The target is a bacterial HORMA domain-containing protein.

Target sequence: MTSVAVNTYTYSVTYVADNILKSLKDIIRLSGLNPSEFVGDWETNMRGIQTWLSTGDLETVKLEIYDPKTNTLIFRWDIDISYGSSDGDGSFWTDTEQLKYAIKKAGLAPSEARYRMLVHTKPGRPDVIGWSRTSGRSTEGMVRQSLGTTVEHSGLGARTSYLRRA

Starting minibinder sequence: MKKREFLGLLLKFKNPEAAMEVRKLLLKNEDGIKKVYFYESPTSLAVIFKSDEDDNEIVPNNNKISKKEIKEYFLEEFGIDLTDYLKEE

Predicted structure:
């Protein structure tokens, strides 16, 4: 493998990680919530996501939007990672208009809703400072709506969906 | 405060001497500690905890963990009082 190929993958990781976080920020804001807390976590989030993307261990990034009184999900947004063995020409795109349209369709969260980001990884992922073990909130009674691929760079891509109550 | 299953924490100290002292204490109590090292500063320690399960689902812990919770955790788990060592902010 040449040094050019290694540099291309590093650039793809940075591009996709950045767009994942920007997408989550947009989801929070367009769902009617204040993204300040998410922006405050940016460095920690980026450090983890970049690391696990680069090692191929990141499988899903999840944004829970939940009712803090009942500790139940209102929405959950999933960004699933696709790892390719693409030769990649260095082309990439982000379909931000598709994402914004889908967020408007999903609807606003109640003003009291809270949110948190969590991730699902493969076993044996590298250690990264600032993370804890967790369990996702129940998805019982929810249905999934898929948007398809929303970020892609040289075979490294992200597919977005969300869960809502039926 | 209930026990947290931290995978890794960043601790910030008043000065390098405080960080060095706490590092020494943590290394003596390594049953729960996987790794302790200075991170980007002589006043900051990364503490990586041992885990014996498949922890495939994880969450950033930065804004959810108060200094009080950190102090209580280290006192309960390791018998270490961090009060006089941690940066005041």
């Amino acid at each position: 493998m040449t040094s050019v190929a290694v540099n291309t993958y590093t650039y793809s990781v940075t591009y996709v990680a950045d767009n994942i976080l920007k997408s989550l920020k947009d989801i929070i804001r367009l769902s009617g919530l204040n993204p300040s807390e998410f922006v405050g976590d940016w460095e920690t989030n980026m450090r983890g996501i970049q690391t696990w993307l680069s090692t191929g261990d990141l499988e899903t990034v999840k944004l829970e939007i939940y009712d803090p009184k009942t500790n139940t999900l209102i929405f959950r947004w999933d960004i699933d990672i696709s790892y390719g063995s693409s030769d990649g020409d260095g082309s990439f795109w982000t379909d931000t208009e598709q994402l914004k349209y889908a967020i408007k369709k999903a609807g606003l969260a109640p003003s009291e809703a809270r949110y948190r980001m969590l991730v699902h990884t493969k076993p044996g992922r590298p250690d990264v400072i600032g993370w804890s073990r967790t369990s996702g909130r129940s998805t019982e009674g929810m249905v999934r709506q898929s948007l398809g691929t929303t970020v892609e760079h040289s075979g490294l891509g992200a597919r977005t969906s969300y869960l809502r109550r039926a | 405060m209930k026990k947290r299953e931290f995978l890794g924490l960043l601790l910030k100290f008043k000065n390098p001497e405080a960080a060095m002292e706490v590092r020494k204490l943590l290394l003596k109590n390594e049953d729960g500690i996987k790794k302790v090292y200075f991170y980007e500063s002589p006043t900051s320690l990364a503490v990586i905890f041992k885990s014996d399960e498949d922890d495939n689902e994880i969450v950033p812990n930065n804004n959810k963990i108060s200094k009080k919770e950190i102090k209580e955790y280290f006192l309960e788990e390791f018998g270490i009082d961090l009060t006089d060592y941690l940066k005041e902010e």

All structures here are computed, and the effect of each substitution is inferred from them rather than measured.

The first step, L7F/E53D, is predicted to be strongly deleterious. L7, in the binder's first strand, forms a backbone hydrogen bond with target W131 and rests against S132 and R133, while binder E53 has no steady contact. The variant cannot be placed reliably on the target. A ring may be too bulky at position 7, but the starting design remains the reference either way.

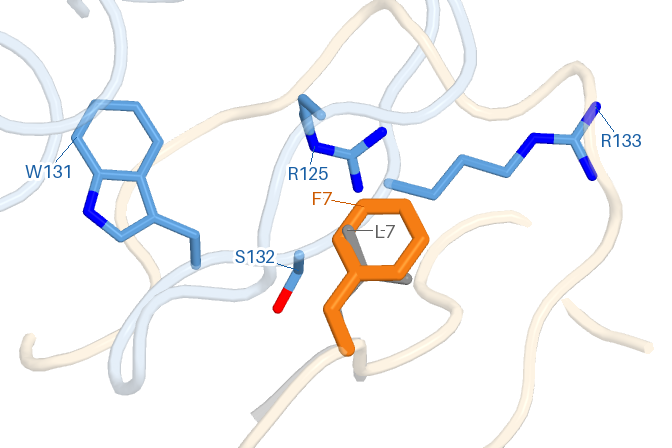
L7F beside target R125, W131, S132 and R133, with the old side chain gray, the new one orange and target residues blue. Dashes in these pictures mark polar contacts in a single prediction; the discussion ignores those that don't recur across predictions.

For L7I/A46G, the predicted effect is positive, and the variant becomes the reference. I7 keeps leucine's contacts and adds target D127, while binder position 46 only grazes target I129 before and after. Isoleucine branches close to the backbone and suits strands, which may help, although the two substitutions are not tested apart.

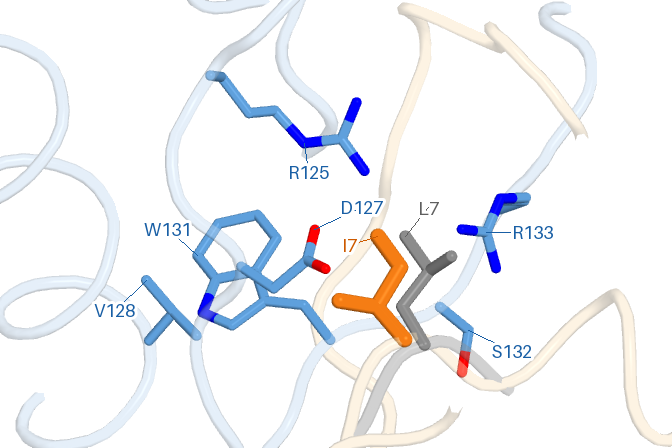
L7I with target R125, D127, V128 and W131 to R133.

D55S/I58L is predicted to be beneficial, and both substitutions are carried forward. In the binder's fourth strand, L58 stays against target W52, V119, R125 and W131, and trades S132 for R133. Leucine's shape may fit this largely hydrophobic site better. In the preceding loop, S55 still touches target R133 but loses a backbone hydrogen bond to R125, so the contacts offer no clear explanation.

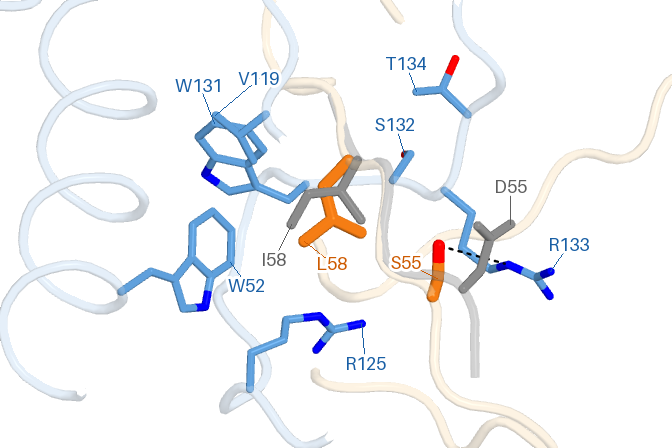
I58L and D55S near target W52, V119, R125, W131 and R133.

The next step, N15S/S55D/L58F/N61F, has a strongly negative predicted effect. Binder position 15 stays off the interface, and D55 has no steady contact. F58 loses target W52, and F61 gives up asparagine's hydrogen bonds to target W131 and S132. The ring at 58 may fit poorly, though the blame cannot be assigned to one substitution.

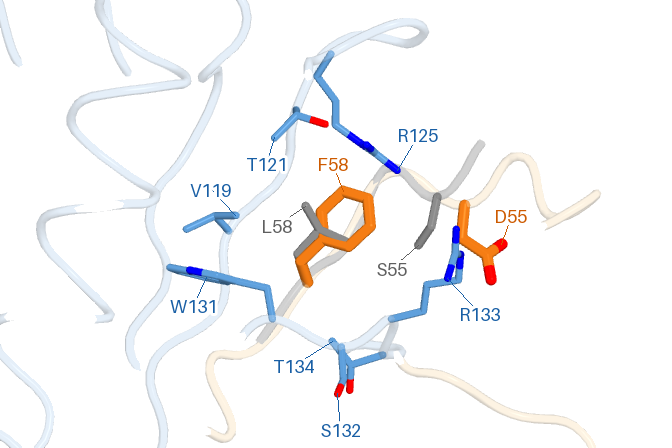
L58F and S55D near target V119, T121, R125, W131 and R133.

I48L/D54E is predicted to be neutral, so the reference stands. In the binder's third strand, L48 covers target D127, V128 and I129 just as isoleucine does, suggesting that either hydrophobic shape serves. The longer E54 merely brushes the target loop from P123 to R125.

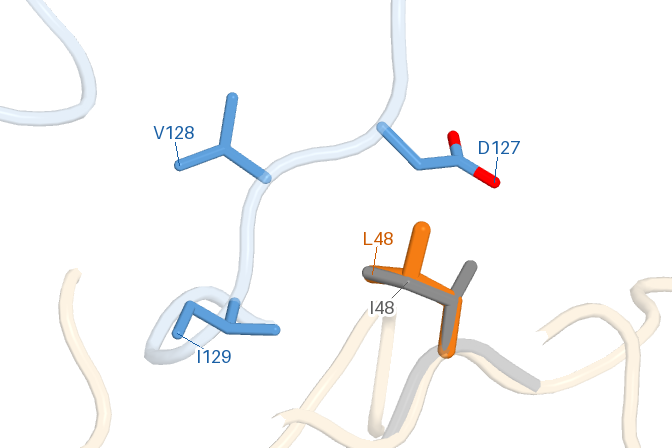
I48L with target D127, V128 and I129.

With I7W/G8W/Y39Q/V59F, the prediction is a very harmful effect. In the reference, binder I7 and G8 pair with the target backbone at G130 and W131, V59 pairs with target S132, and Y39 contacts target R47 and I129. The variant has no dependable modelled placement. Large rings plausibly crowd these closely paired strands, and losing the tyrosine may add to the cost.

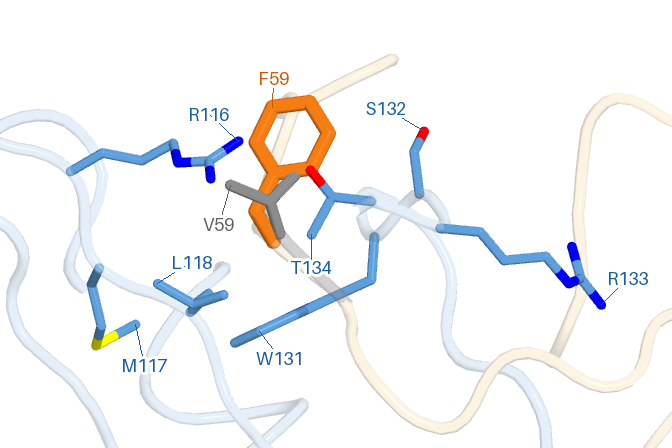
V59F between target R116 to L118 and W131 to T134.

D54E/N61I makes no appreciable predicted difference and is set aside. I61 loses asparagine's hydrogen bonds to target W131 and S132, but lies against both and keeps its backbone bond to G130. Nonpolar contact may compensate for the lost bonds. Binder N62 also gains a backbone bond to target G130, while E54 stays peripheral.

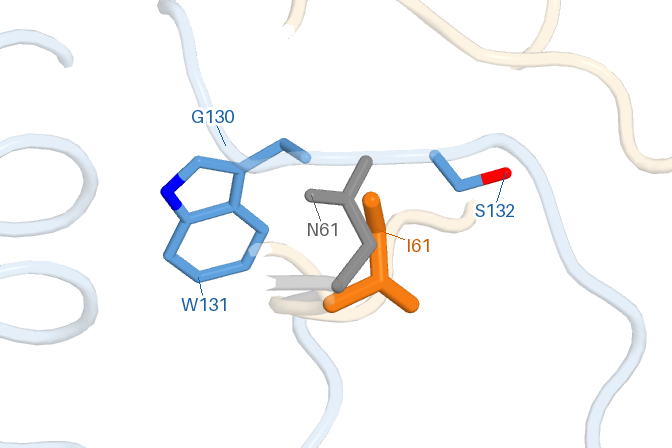
N61I with target G130, W131 and S132.

The predicted effect of I7D/Y39L/S55D/N56E is strongly negative, and the model finds no reliable arrangement for the complex. Binder I7 touches target D127, so an aspartate there could bring like charges together while removing a hydrophobic side chain. The other substitutions alter contacts with target R47 and I129 (Y39), R133 (S55) and T121 (N56), and any of them could contribute.

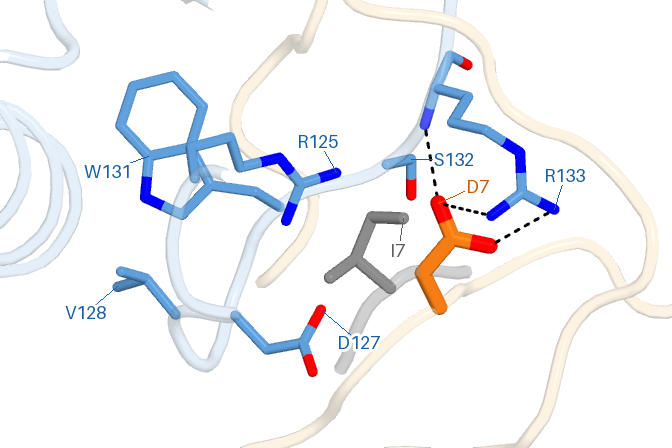
I7D with target R125, D127, V128 and W131 to R133.

F6L/L9R is predicted to be harmful. Both binder positions only skim the target's I129 to R133 stretch, before and after. Elsewhere, binder E5 loses its packing against target R133, and V59 loses target L118. The cost may be indirect, perhaps through weaker support for the binder's first strand.

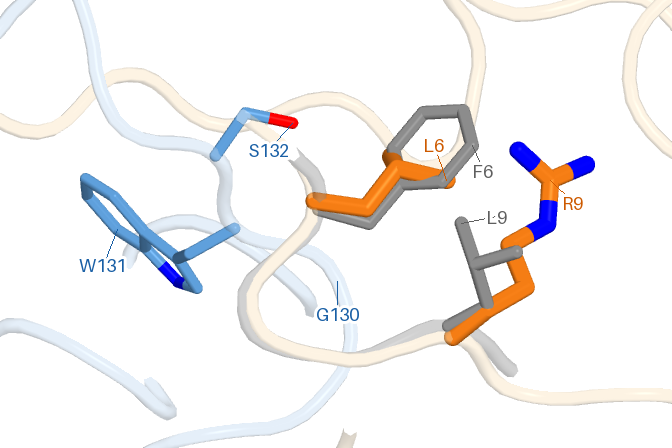
F6L and L9R near target G130, W131 and S132.

I48L/D54E/N61I/N62Q is predicted to be helpful and becomes the reference. L48 and I61 make the contacts seen earlier, and E54 has no steady partner. Where N62 hydrogen-bonds to T44 on a target helix, the longer Q62 rests against both T44 and G130 and forms a backbone bond with G130. The other substitutions are neutral in earlier pairs, which points toward N62Q, though the gain may require the combination.

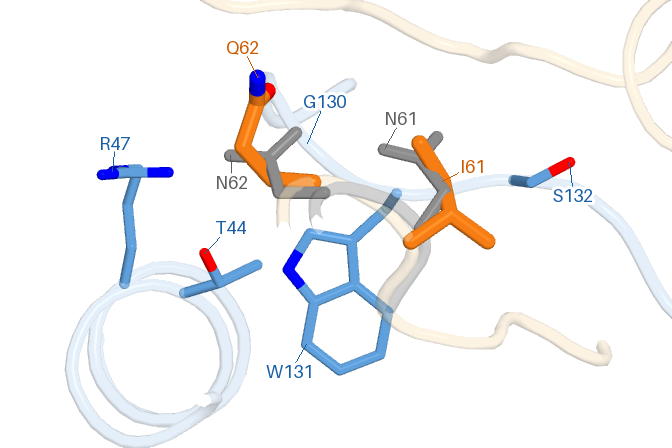
N61I and N62Q with target T44, R47 and G130 to S132.

For K34Q/L48Q, the predicted effect is strongly deleterious. K34, in the binder's second strand, forms a salt bridge with target D127 that uncharged glutamine cannot replace. Q48 retains only faint contact with target D127 and I129. The step thus removes both charge pairing and hydrophobic cover from one target loop, and either loss could matter.

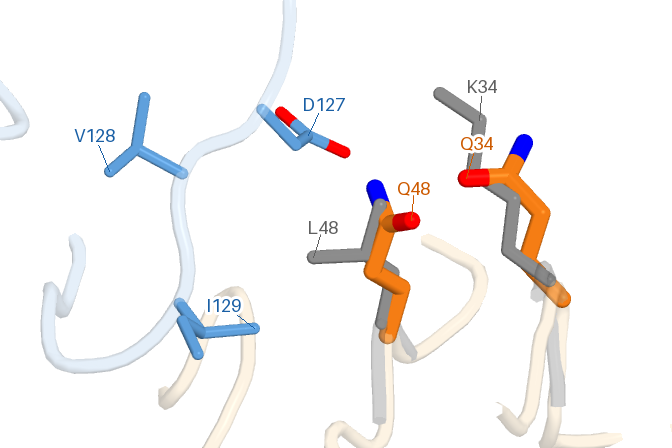
L48Q and K34Q with target D127, V128 and I129.

L58F/Q62L is predicted to be very harmful. As before, F58 keeps its backbone bond to target V119 but loses W52 and touches T121 instead, suggesting that the ring cannot sit where leucine does. L62 keeps target G130 but loses T44, which may also count.

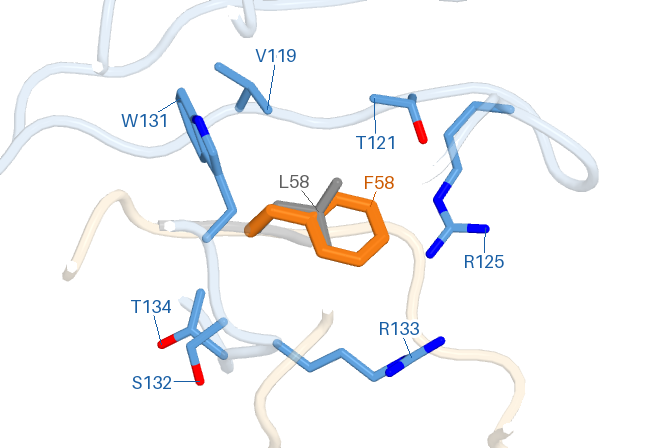
L58F with target V119, T121, R125 and W131 to T134.

The step L9F/L48F is predicted to be harmless, without displacing the reference. F48 preserves the contacts with target D127, V128 and I129, and F9 stays marginal to the interface. Position 48 apparently has room for a larger hydrophobic side chain.

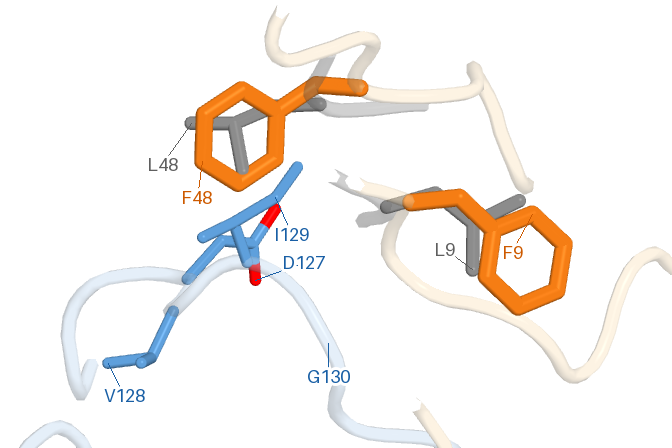
L48F and L9F with target D127 to G130.

L9Y/L48R has a strongly negative predicted effect. Y9 only grazes target I129, much as F9 does. R48 might seem a good partner for target D127, yet it scarcely reaches it and leaves V128 and I129, while the salt bridge from binder K34 disappears. Together with the previous steps, this suggests that position 48 needs nonpolar character.

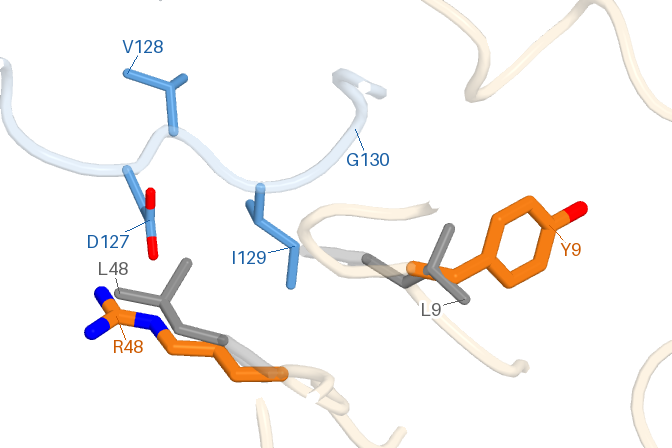
L48R and L9Y with target D127 to G130.

E5M/P60R is predicted to be highly deleterious. P60, in the binder's fourth strand, nestles against target M117 and W131. Arginine loses both and brings its positive charge close to target R116, a likely source of repulsion. M5 keeps a backbone bond with target R133 but loses glutamate's packing there and the bond to S132.

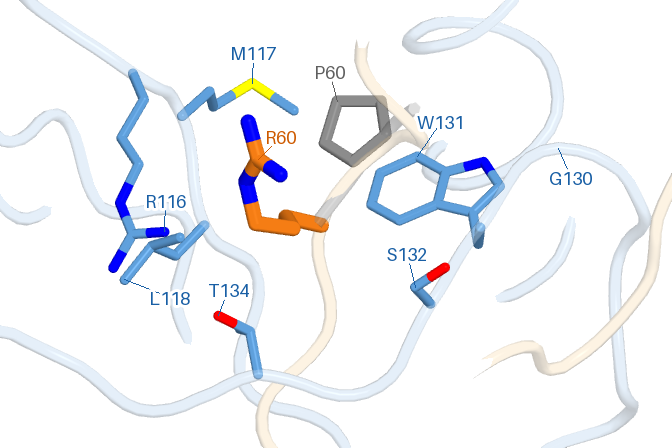
P60R among target R116 to L118, G130 to S132 and T134.

For I7A/L58Q, the prediction is strongly negative. Both binder positions keep their backbone hydrogen bonds, but the small A7 no longer reaches target S132 or R133, and the polar Q58 loses its packing with target V119, R125 and R133. Strand pairing alone appears insufficient without well-fitting hydrophobic side chains.

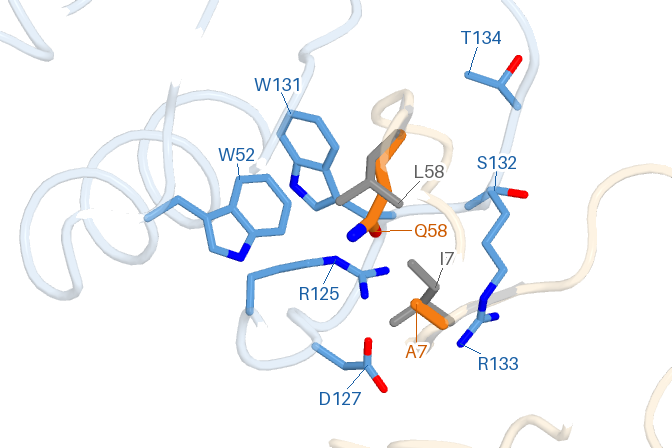
L58Q and I7A near target W52, R125, D127 and W131 to T134.

L10F/I61Y is predicted to be deleterious. F10 touches target I129 as leucine does. Y61 keeps its backbone bond to target G130 but now rests only against S132, and binder Q62 loses target T44. The large ring may unsettle this binder loop, though a cost from F10 is not excluded.

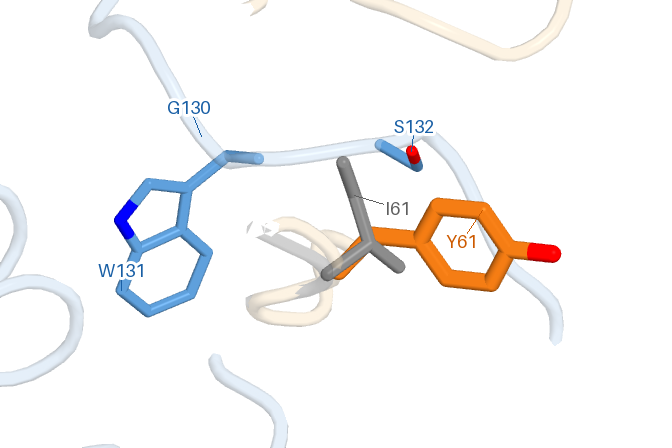
I61Y with target G130, W131 and S132.

The best design overall carries L7I/A46G/I48L/D54E/D55S/I58L/N61I/N62Q. Its modelled interface is confident, and its predicted binding is much better than that of the starting design.

Final sequence: MKKREFIGLLLKFKNPEAAMEVRKLLLKNEDGIKKVYFYESPTSLGVLFKSDEESNELVPIQNKISKKEIKEYFLEEFGIDLTDYLKEE

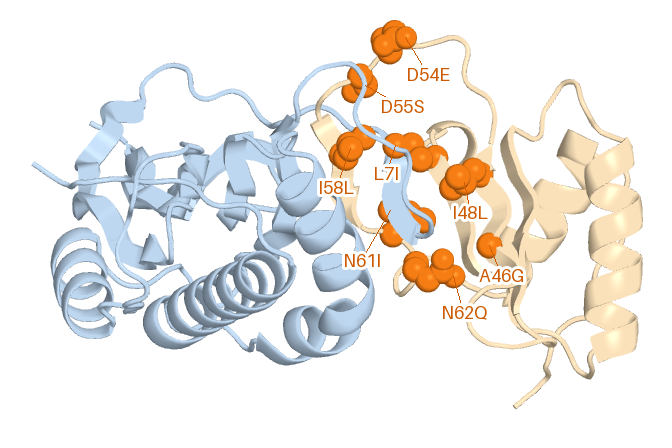
The whole final complex, with the target pale blue, the binder pale orange and side chains that differ from the start as orange spheres.

The predictions favor a binder that pairs its backbone with the target's G130 to T134 stretch, through binder positions 5, 7, 8, 57, 59, 61 and 62, and with target V119 and T121, through 58 and 56. Medium-sized aliphatic side chains suit the center: isoleucine at 7, leucine at 58 against target W52, V119 and W131, and valine at 59, followed by proline at 60 against target M117. Binder position 48 needs a hydrophobic residue over target D127 to I129, where isoleucine, leucine and phenylalanine are all tolerated. Around these, the favored design keeps K34 paired with target D127, Y39 against target R47 and I129, and E57 paired with target K62, with a small S55 by target R133 and I61 and Q62 along target G130.

Most evidence on what to avoid comes from combined substitutions. It argues against aromatic rings at binder positions 7, 8, 58, 59 and 61, a tiny or acidic residue at 7, polar or charged residues at 48, glutamine at 58, and a positive charge at 60 beside target R116.